The target is a DUF771 domain-containing protein from Sporolactobacillus, possibly just one domain of it: MPDVQVIVDNQFLAQEVDKVIGQRLSDMGVGTYWTMQRLEYETGHKRDWIKDHILSDPALFREPRPIAKIVKGQWLFRAKGMSEHLDKLFDQL

The starting binder is an antibody Fv: VH: EVQLQQSGAELVRAGSSVKMSCKASGYKSTTLFLNWVKQRPGQGLEWIGYINFDAEVAKYNEKFKGKTTLTVDKSSSTAYMQLRSLTSEDSAVYFCARLYITEYGSPMDYWGQGTTLTVSS VL: DIQMTQTTSSLSASLGDRVTISCRASQDIYNRLNWYQQKPDGTVKLLIYYANKLQSGVPSRFSGSGSGTDYSLTISNLEQEDIATYFCQQEYSLPYTFGGGTKLEIK

This is the structural model for those sequences.
Amino acid sequence: MPDVQVIVDNQFLAQEVDKVIGQRLSDMGVGTYWTMQRLEYETGHKRDWIKDHILSDPALFREPRPIAKIVKGQWLFRAKGMSEHLDKLFDQL
Amino acid sequence: EVQLQQSGAELVRAGSSVKMSCKASGYKSTTLFLNWVKQRPGQGLEWIGYINFDAEVAKYNEKFKGKTTLTVDKSSSTAYMQLRSLTSEDSAVYFCARLYITEYGSPMDYWGQGTTLTVSS
Amino acid sequence: DIQMTQTTSSLSASLGDRVTISCRASQDIYNRLNWYQQKPDGTVKLLIYYANKLQSGVPSRFSGSGSGTDYSLTISNLEQEDIATYFCQQEYSLPYTFGGGTKLEIK
Repeated sequence: MPDVQVIVDNQFLAQEVDKVIGQRLSDMGVGTYWTMQRLEYETGHKRDWIKDHILSDPALFREPRPIAKIVKGQWLFRAKGMSEHLDKLFDQL
Repeated sequence: EVQLQQSGAELVRAGSSVKMSCKASGYKSTTLFLNWVKQRPGQGLEWIGYINFDAEVAKYNEKFKGKTTLTVDKSSSTAYMQLRSLTSEDSAVYFCARLYITEYGSPMDYWGQGTTLTVSS
Repeated sequence: DIQMTQTTSSLSASLGDRVTISCRASQDIYNRLNWYQQKPDGTVKLLIYYANKLQSGVPSRFSGSGSGTDYSLTISNLEQEDIATYFCQQEYSLPYTFGGGTKLEIK
């Protein structure tokens, strides 16, 4: 699903397009973060499997915007980045 | 500033096990991945595996599965490597090294000073 | 496993020289190649990552080049402190693998 990113010299138009895209993705439950529980639901696997097959990949932790991190003892995942990662992982099955 | 301090040299008998440590300090808030690398004279460097501190999961070079176990103690920021069923082939210097995870990849940017293991027959 | 070959195990050069150390991969590794320096005291540091990107704090006389299967580290204006063994390493696929090393000595 190609997202429309409009990069124009007119910064105002770009900001407005980004707001609309961001709102639609948020309304669909995309563009925020997932918990470990949501990741278990999305993958159909339990925490140990997720640790072994997903969290072992350094690519999820790439600065400056890691897909995965721990905040106050809880795993959090960027929904969009994790979905893209899972899509790639599926292709390797 | 990142520092990796490894435990001291070990002299052990063949057939036994050894556990060595790598204590990390000065790293930023990102998840820490630590590699372990073996260096024998004349055989160069071999990657053993890495461990993710936060997830407490490891990936191993297939050659070292069954020989090694990587663990962490998150409270002390210390990684451990256990080698078992030691033989003379295990005599080497062992390094720990941090992955520096960037948009272009994950090189090993900081290395510990190394731990020398000598296995006597 | 991807084999990394450094054909030259040992090099001698004079202060001020330009030297080039070669590294060949057994398959395309898409610039996922790093260079490390190991000093005689055993300490190891990263010099170059992603084939040609200079690590912070490394002198600009070090540079990396290459693509595909063939990569090189170049040291210009050789200095005494450059006495070391140099290793290439691929990170394109697990297991990570290293070249056999090239020991650099000053005449």

The site comprises target Lys51, Asp52, Leu55, Ser56, Pro58 and Phe61 in helices, Ile70 and Trp75 in strands, and Asp57, Arg62, Glu63 and Pro64 in loops. Antibody residues carry H: (heavy) or L: (light) and are numbered sequentially along each chain; unprefixed residues are the target's.

Every structure and binding effect here is computed, not measured. Each design modifies the best so far, called the incumbent, and is compared with it.

## Design 1: H:30 and H:55

With H:threonine 30 to lysine and H:alanine 55 to glutamine, is the binder stronger or weaker than the starting antibody?

Prediction: much weaker.

H:Thr30 in CDR-H1 has no steady contact, while H:Ala55 in CDR-H2 nestles against Leu55 and Trp75. The variant cannot be placed confidently. Glutamine may be too long and polar for that hydrophobic spot, though the lysine could also be responsible.

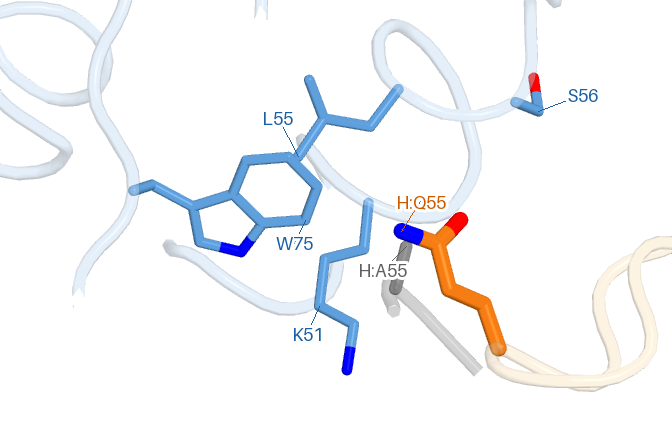
H:alanine 55 to glutamine beside Lys51, Leu55, Ser56 and Trp75, with the old side chain gray, the new one orange and the target blue. Here and below, any dashes link polar atoms that lie close in one sampled model; the text counts only contacts that most of the models share.

## Design 2: H:31 and H:106

True or false: H:threonine 31 to valine with H:serine 106 to asparagine loosens binding.

Prediction: false; it binds more tightly, and both substitutions carry forward.

In CDR-H1, valine keeps threonine's contact with Phe61 while trading a hydroxyl for a methyl, which plausibly suits the aromatic ring. In CDR-H3, H:Asn106 grazes Pro58, as serine did, and now Arg62 too. Either change could be helping, despite L:Arg32 now lying near the like-charged Arg62.

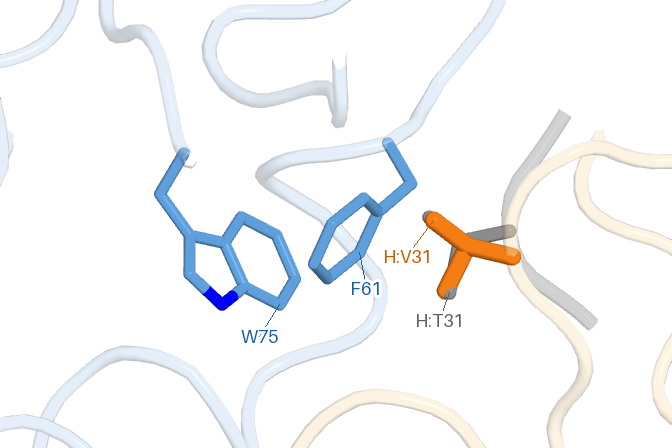
H:threonine 31 to valine, with Phe61 and Trp75.

## Design 3: H:33

Does H:phenylalanine 33 to methionine compromise binding?

Prediction: yes, severely.

H:Phe33 in CDR-H1 rests against Ser56, Pro58 and Phe61; with methionine, no reliable pose emerges. Both side chains are hydrophobic, so the ring's flat, rigid shape probably matters.

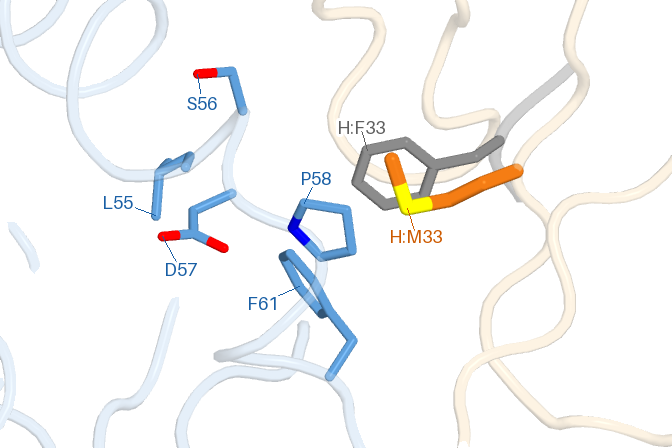
H:phenylalanine 33 to methionine, with the target stretch from Leu55 to Pro58, and Phe61.

## Design 4: H:50 and H:101

Do H:tyrosine 50 to isoleucine and H:isoleucine 101 to asparagine cost affinity?

Prediction: yes, a great deal.

H:Tyr50 in CDR-H2 hydrogen-bonds to the Ser56 backbone and leans on Pro58; isoleucine only brushes Pro58. H:Ile101 in CDR-H3 covers Pro58, Phe61 and Arg62, whereas asparagine keeps just Phe61. Both changes uncover Pro58, which seems to outweigh new contacts from H:Val31 to Ile70 and H:Asn106 to Arg62.

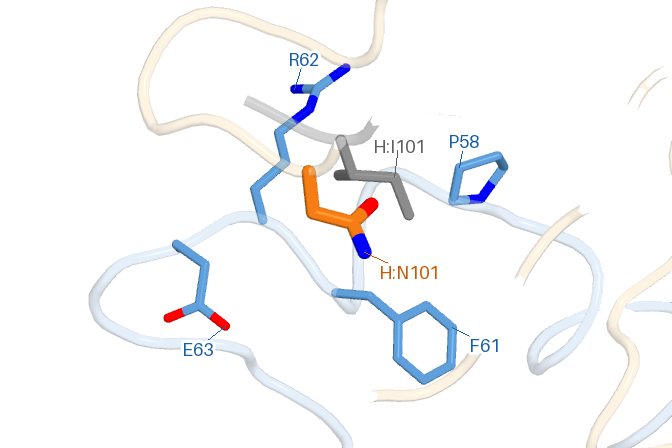
H:isoleucine 101 to asparagine, with Pro58, Phe61, Arg62 and Glu63.

## Design 5: H:57

Does H:valine 57 to aspartate make a stronger binder or a weaker one?

Prediction: a far weaker one.

H:Val57 in CDR-H2 lies against Lys51, Asp52 and Ser56. Aspartate might seem a partner for Lys51, but the variant's placement becomes uncertain. Lost nonpolar packing and repulsion from Asp52 are likely causes.

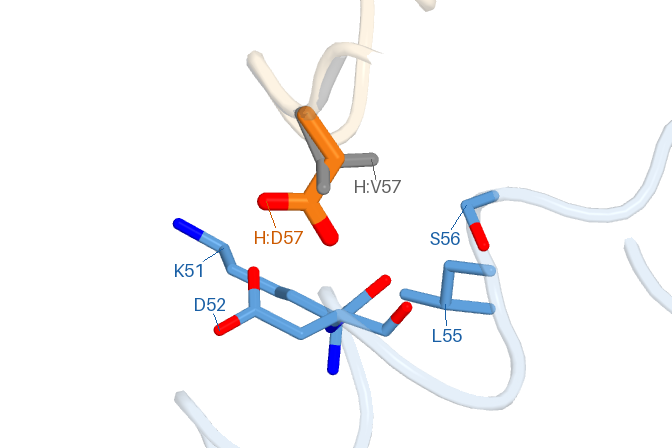
H:valine 57 to aspartate, laid onto the earlier design's pose, with Lys51, Asp52, Leu55 and Ser56.

## Design 6: H:100 and H:102

True or false: H:tyrosine 100 to tryptophan with H:threonine 102 to asparagine binds less tightly than the incumbent.

Prediction: false; binding tightens, and this becomes the incumbent.

Neither aromatic at H:100 touches the target steadily here, and H:102 keeps its backbone hydrogen bond to Arg62. The new contact is another backbone bond to Arg62, from H:Gly105, suggesting that one or both substitutions settle CDR-H3 into a better shape.

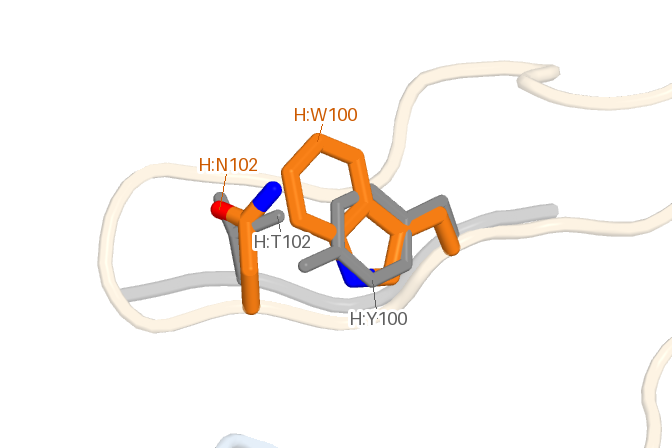
H:threonine 102 to asparagine and H:tyrosine 100 to tryptophan, with no target residue close enough to draw.

## Design 7: H:103

Does H:glutamate 103 to aspartate compromise binding?

Prediction: yes, it does.

Glutamate in CDR-H3 skims Arg62, Glu63 and Pro64; the shorter aspartate no longer reaches Arg62. The H:Gly105 bond to Arg62 and a contact between H:Val31 and Trp75 also disappear. Since the charge is unchanged, length or loop geometry is the likelier explanation.

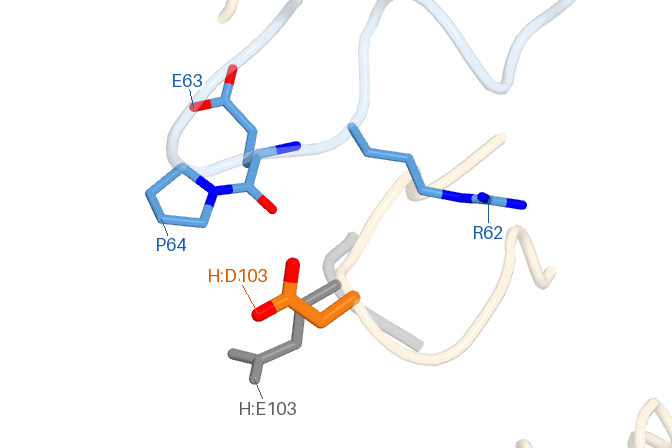
H:glutamate 103 to aspartate, with Arg62, Glu63 and Pro64.

## Design 8: H:57 and H:104

Is affinity lost with H:valine 57 to glutamate and H:tyrosine 104 to arginine?

Prediction: yes, heavily.

Glutamate still touches Lys51 and Asp52, but gives up Ser56 and brings its negative charge close to Asp52. H:Val31 loses Trp75, and H:Ala55 loses Leu55. In CDR-H3, H:104 only grazes Arg62 before and after. The arginine may contribute, but the result echoes the aspartate at H:57.

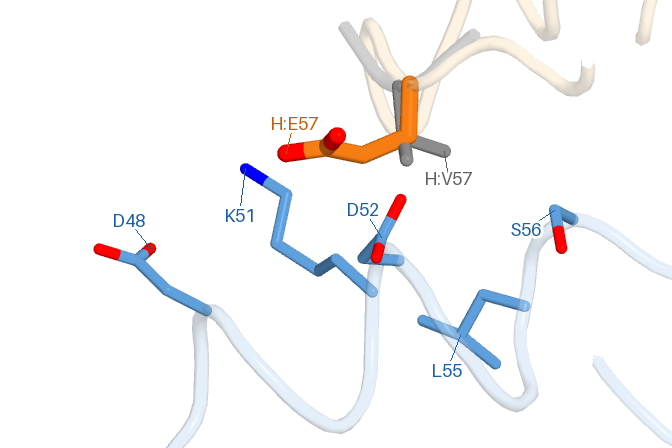
H:valine 57 to glutamate, with Asp48, Lys51, Asp52, Leu55 and Ser56.

## Design 9: H:57 and H:59

Which describes H:valine 57 to proline with H:lysine 59 to glycine: stronger than the incumbent, or weaker?

Prediction: weaker, by a wide margin.

Both original side chains press on Ser56, and without them there is no dependable pose. Proline constrains the backbone while glycine frees it and removes a side chain, so either could distort CDR-H2.

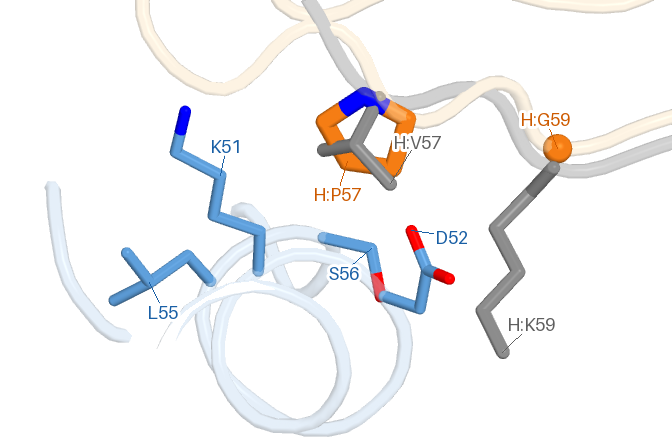
H:valine 57 to proline and H:lysine 59 to glycine, with Lys51, Asp52, Leu55 and Ser56.

## Design 10: H:54 and H:99

True or false: H:aspartate 54 to valine with H:leucine 99 to tyrosine weakens binding.

Prediction: true.

In CDR-H2, valine extends aspartate's Ile70 contact to Phe61 and Trp75, and in CDR-H3 tyrosine meets Pro58 as leucine did. However, H:Val31 loses Trp75, H:Ala55 loses Leu55, and H:Asn102 loses its bond to Arg62. The local gain apparently comes at the expense of the overall fit.

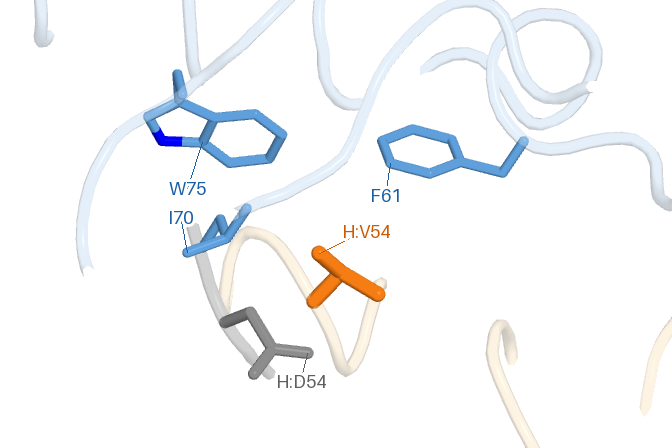
H:aspartate 54 to valine, with Phe61, Ile70 and Trp75.

## Design 11: H:53

Does H:phenylalanine 53 to methionine compromise binding?

Prediction: no, it is an improvement, and methionine stays.

Neither side chain at this CDR-H2 position holds a steady contact with the target, so contacts do not explain the gain. An indirect effect on the loop is possible.

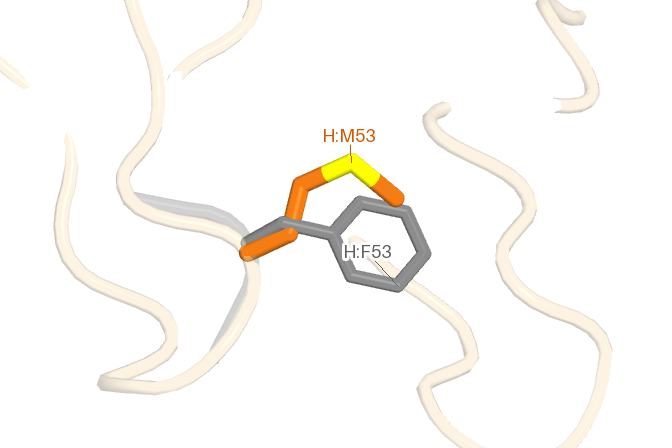
H:phenylalanine 53 to methionine, with no target residue near enough to draw.

## Design 12: H:30 and H:103

Does the antibody lose affinity with H:threonine 30 to glycine and H:glutamate 103 to arginine?

Prediction: no, affinity is roughly preserved, and the incumbent stands.

H:30 still has no steady contact. Arginine brushes Arg62 and Glu63, as glutamate does, and adds Pro64. Unless the changes offset each other, H:103 appears to tolerate a long side chain of either charge.

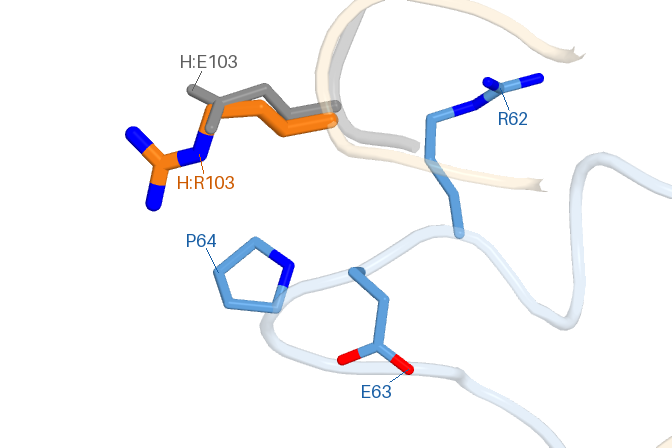
H:glutamate 103 to arginine, with Arg62, Glu63 and Pro64.

## Design 13: H:107

Does H:proline 107 to alanine give a stronger binder or a weaker one?

Prediction: a stronger one, which becomes the incumbent.

Neither residue at this CDR-H3 position makes steady target contact, yet H:Val31 picks up Ile70. Releasing proline's backbone constraint may let the antibody seat itself better, though that link is speculative.

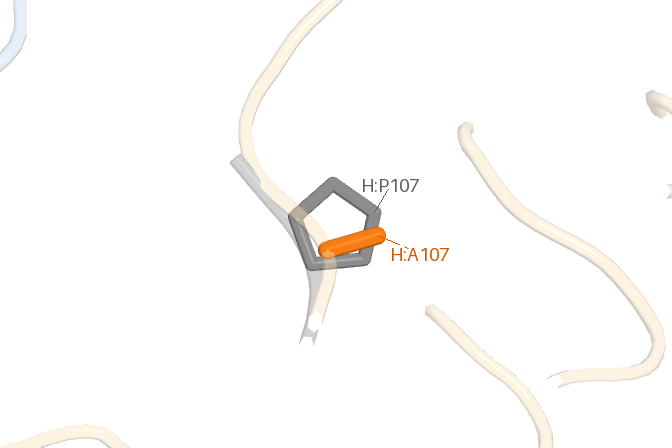
H:proline 107 to alanine, with no target residue close enough to show.

## Design 14: H:33

True or false: H:phenylalanine 33 to arginine binds less tightly than the incumbent.

Prediction: true, far less tightly.

The ring now spans Ser56, Asp57, Pro58 and Phe61. Arginine could in principle pair with Asp57, but it yields no convincing pose. As with methionine, a flexible chain seems a poor replacement for the ring.

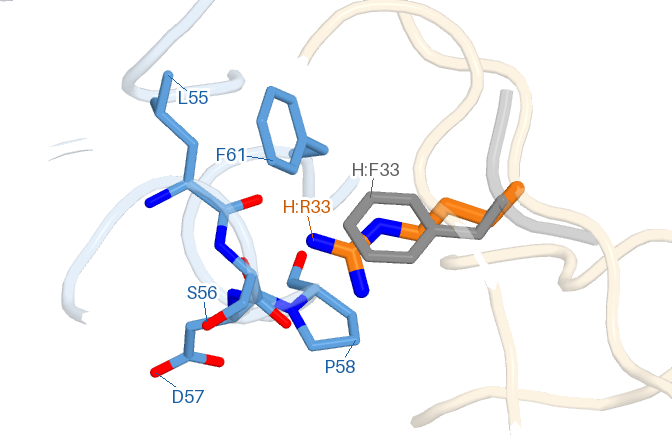
H:phenylalanine 33 to arginine, laid onto the earlier design's pose, with Leu55 through Pro58, and Phe61.

## Design 15: H:31 and H:102

Do H:valine 31 to threonine and H:asparagine 102 to threonine, both reversions, compromise binding?

Prediction: yes, they do.

H:Val31 reaches Phe61, Ile70 and Trp75, while threonine retains only Phe61. H:102 keeps its backbone bond to Arg62, but H:Gly105 and H:Asn106 lose their hydrogen bonds to it. L:Arg32 is no longer near Arg62, which apparently does not compensate. Either reversion could account for the decline.

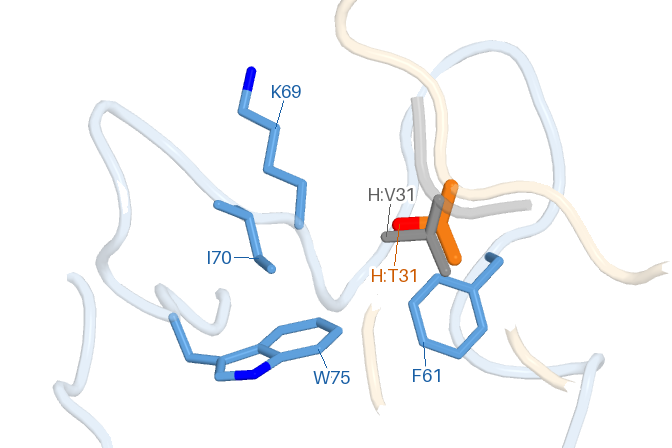
H:valine 31 to threonine, with Phe61, Lys69, Ile70 and Trp75.

## Design 16: H:102

Does H:asparagine 102 to lysine lose affinity?

Prediction: yes, affinity drops.

The backbone hydrogen bond to Arg62 survives, so the contacts leave this unexplained. Extra positive charge near Arg62 is one possibility.

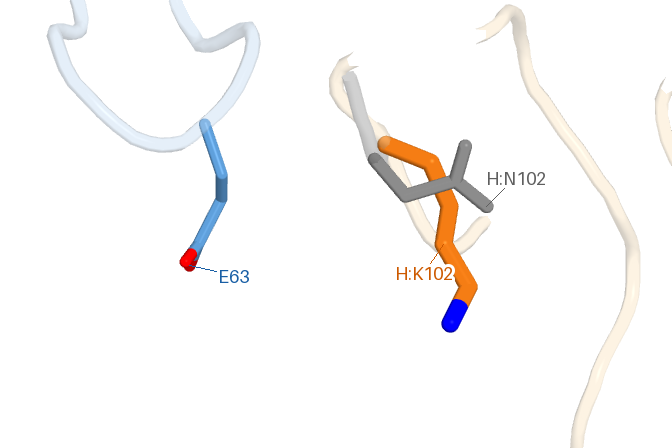
H:asparagine 102 to lysine, with Glu63.

## Design 17: H:31 and H:100

With H:valine 31 to tryptophan and H:tryptophan 100 to histidine, is the binder stronger or weaker?

Prediction: much weaker.

Tryptophan at H:31 loses valine's hold on Phe61, Ile70 and Trp75, probably because it is too bulky. H:Trp100 hydrogen-bonds to Glu63 in the incumbent, and histidine does not. H:Gly105 and H:Asn106 also release Arg62, although H:Glu103 gains a backbone bond with Glu63. The two substitutions' effects cannot be separated.

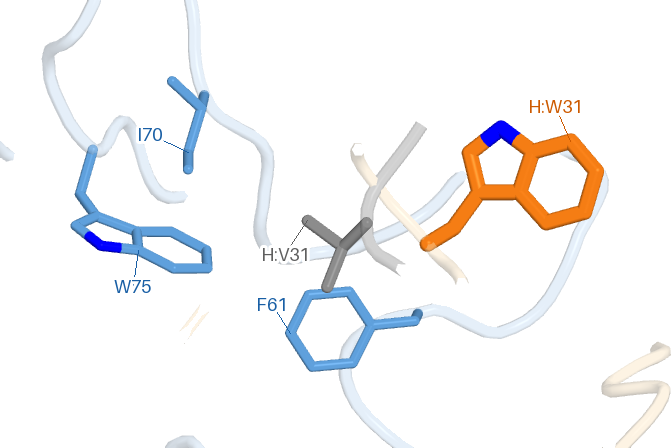
H:valine 31 to tryptophan, with Phe61, Ile70 and Trp75.

## Design 18: H:50

True or false: H:tyrosine 50 to phenylalanine loosens binding.

Prediction: false; binding is about equal, and tyrosine stays.

Removing the hydroxyl removes the hydrogen bond to the Ser56 backbone, but the ring remains against Pro58. That suggests the packing matters more than the bond.

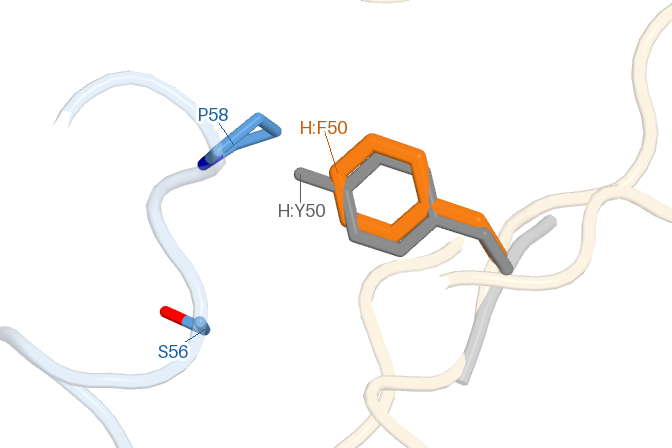
H:tyrosine 50 to phenylalanine, with Ser56 and Pro58.

## What this target wants

Design 13 is the overall best, with a confidently modelled interface and far better predicted binding than the start. It carries H:Val31, H:Met53, H:Trp100, H:Asn102, H:Asn106 and H:Ala107.

Its sequence is: VH: EVQLQQSGAELVRAGSSVKMSCKASGYKSTVLFLNWVKQRPGQGLEWIGYINMDAEVAKYNEKFKGKTTLTVDKSSSTAYMQLRSLTSEDSAVYFCARLWINEYGNAMDYWGQGTTLTVSS VL: DIQMTQTTSSLSASLGDRVTISCRASQDIYNRLNWYQQKPDGTVKLLIYYANKLQSGVPSRFSGSGSGTDYSLTISNLEQEDIATYFCQQEYSLPYTFGGGTKLEIK

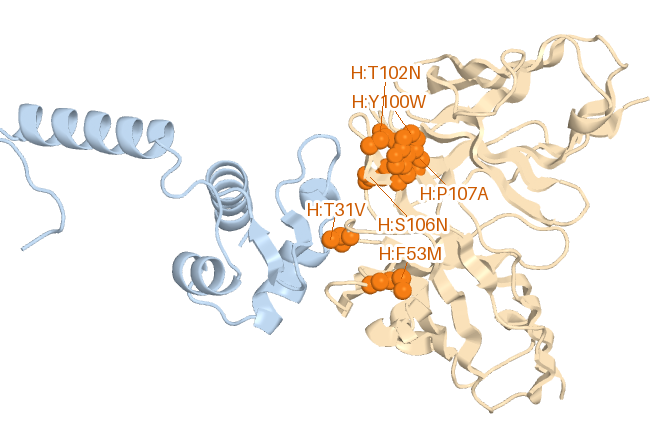
The final complex, with the target pale blue, the binder pale orange and side chains that differ from the start as orange spheres.

The predictions favor nonpolar cover over Pro58 and Phe61: phenylalanine at H:33, an aromatic ring at H:50, and the aliphatic H:Leu99 and H:Ile101. They favor compact side chains nearby, with H:Val31 against Phe61, Ile70 and Trp75, H:Ala55 against Leu55 and Trp75, and H:Val57 against Lys51, Asp52 and Ser56. Several of these preferences rest on paired substitutions and are correspondingly less certain.

At the target's loop, they favor a CDR-H3 that hydrogen-bonds to Arg62 through H:Asn106 and the backbones of H:Asn102 and H:Gly105, and to Glu63 through H:Trp100 and the H:Ile101 backbone. Positions without steady contact also count, as H:Met53 and H:Ala107 show.

The predictions argue against flexible chains at H:33, acids at H:57, lysine at H:102 and aspartate at H:103. More tentatively, they disfavor bulk at H:31 or H:55, and proline at H:57 combined with glycine at H:59.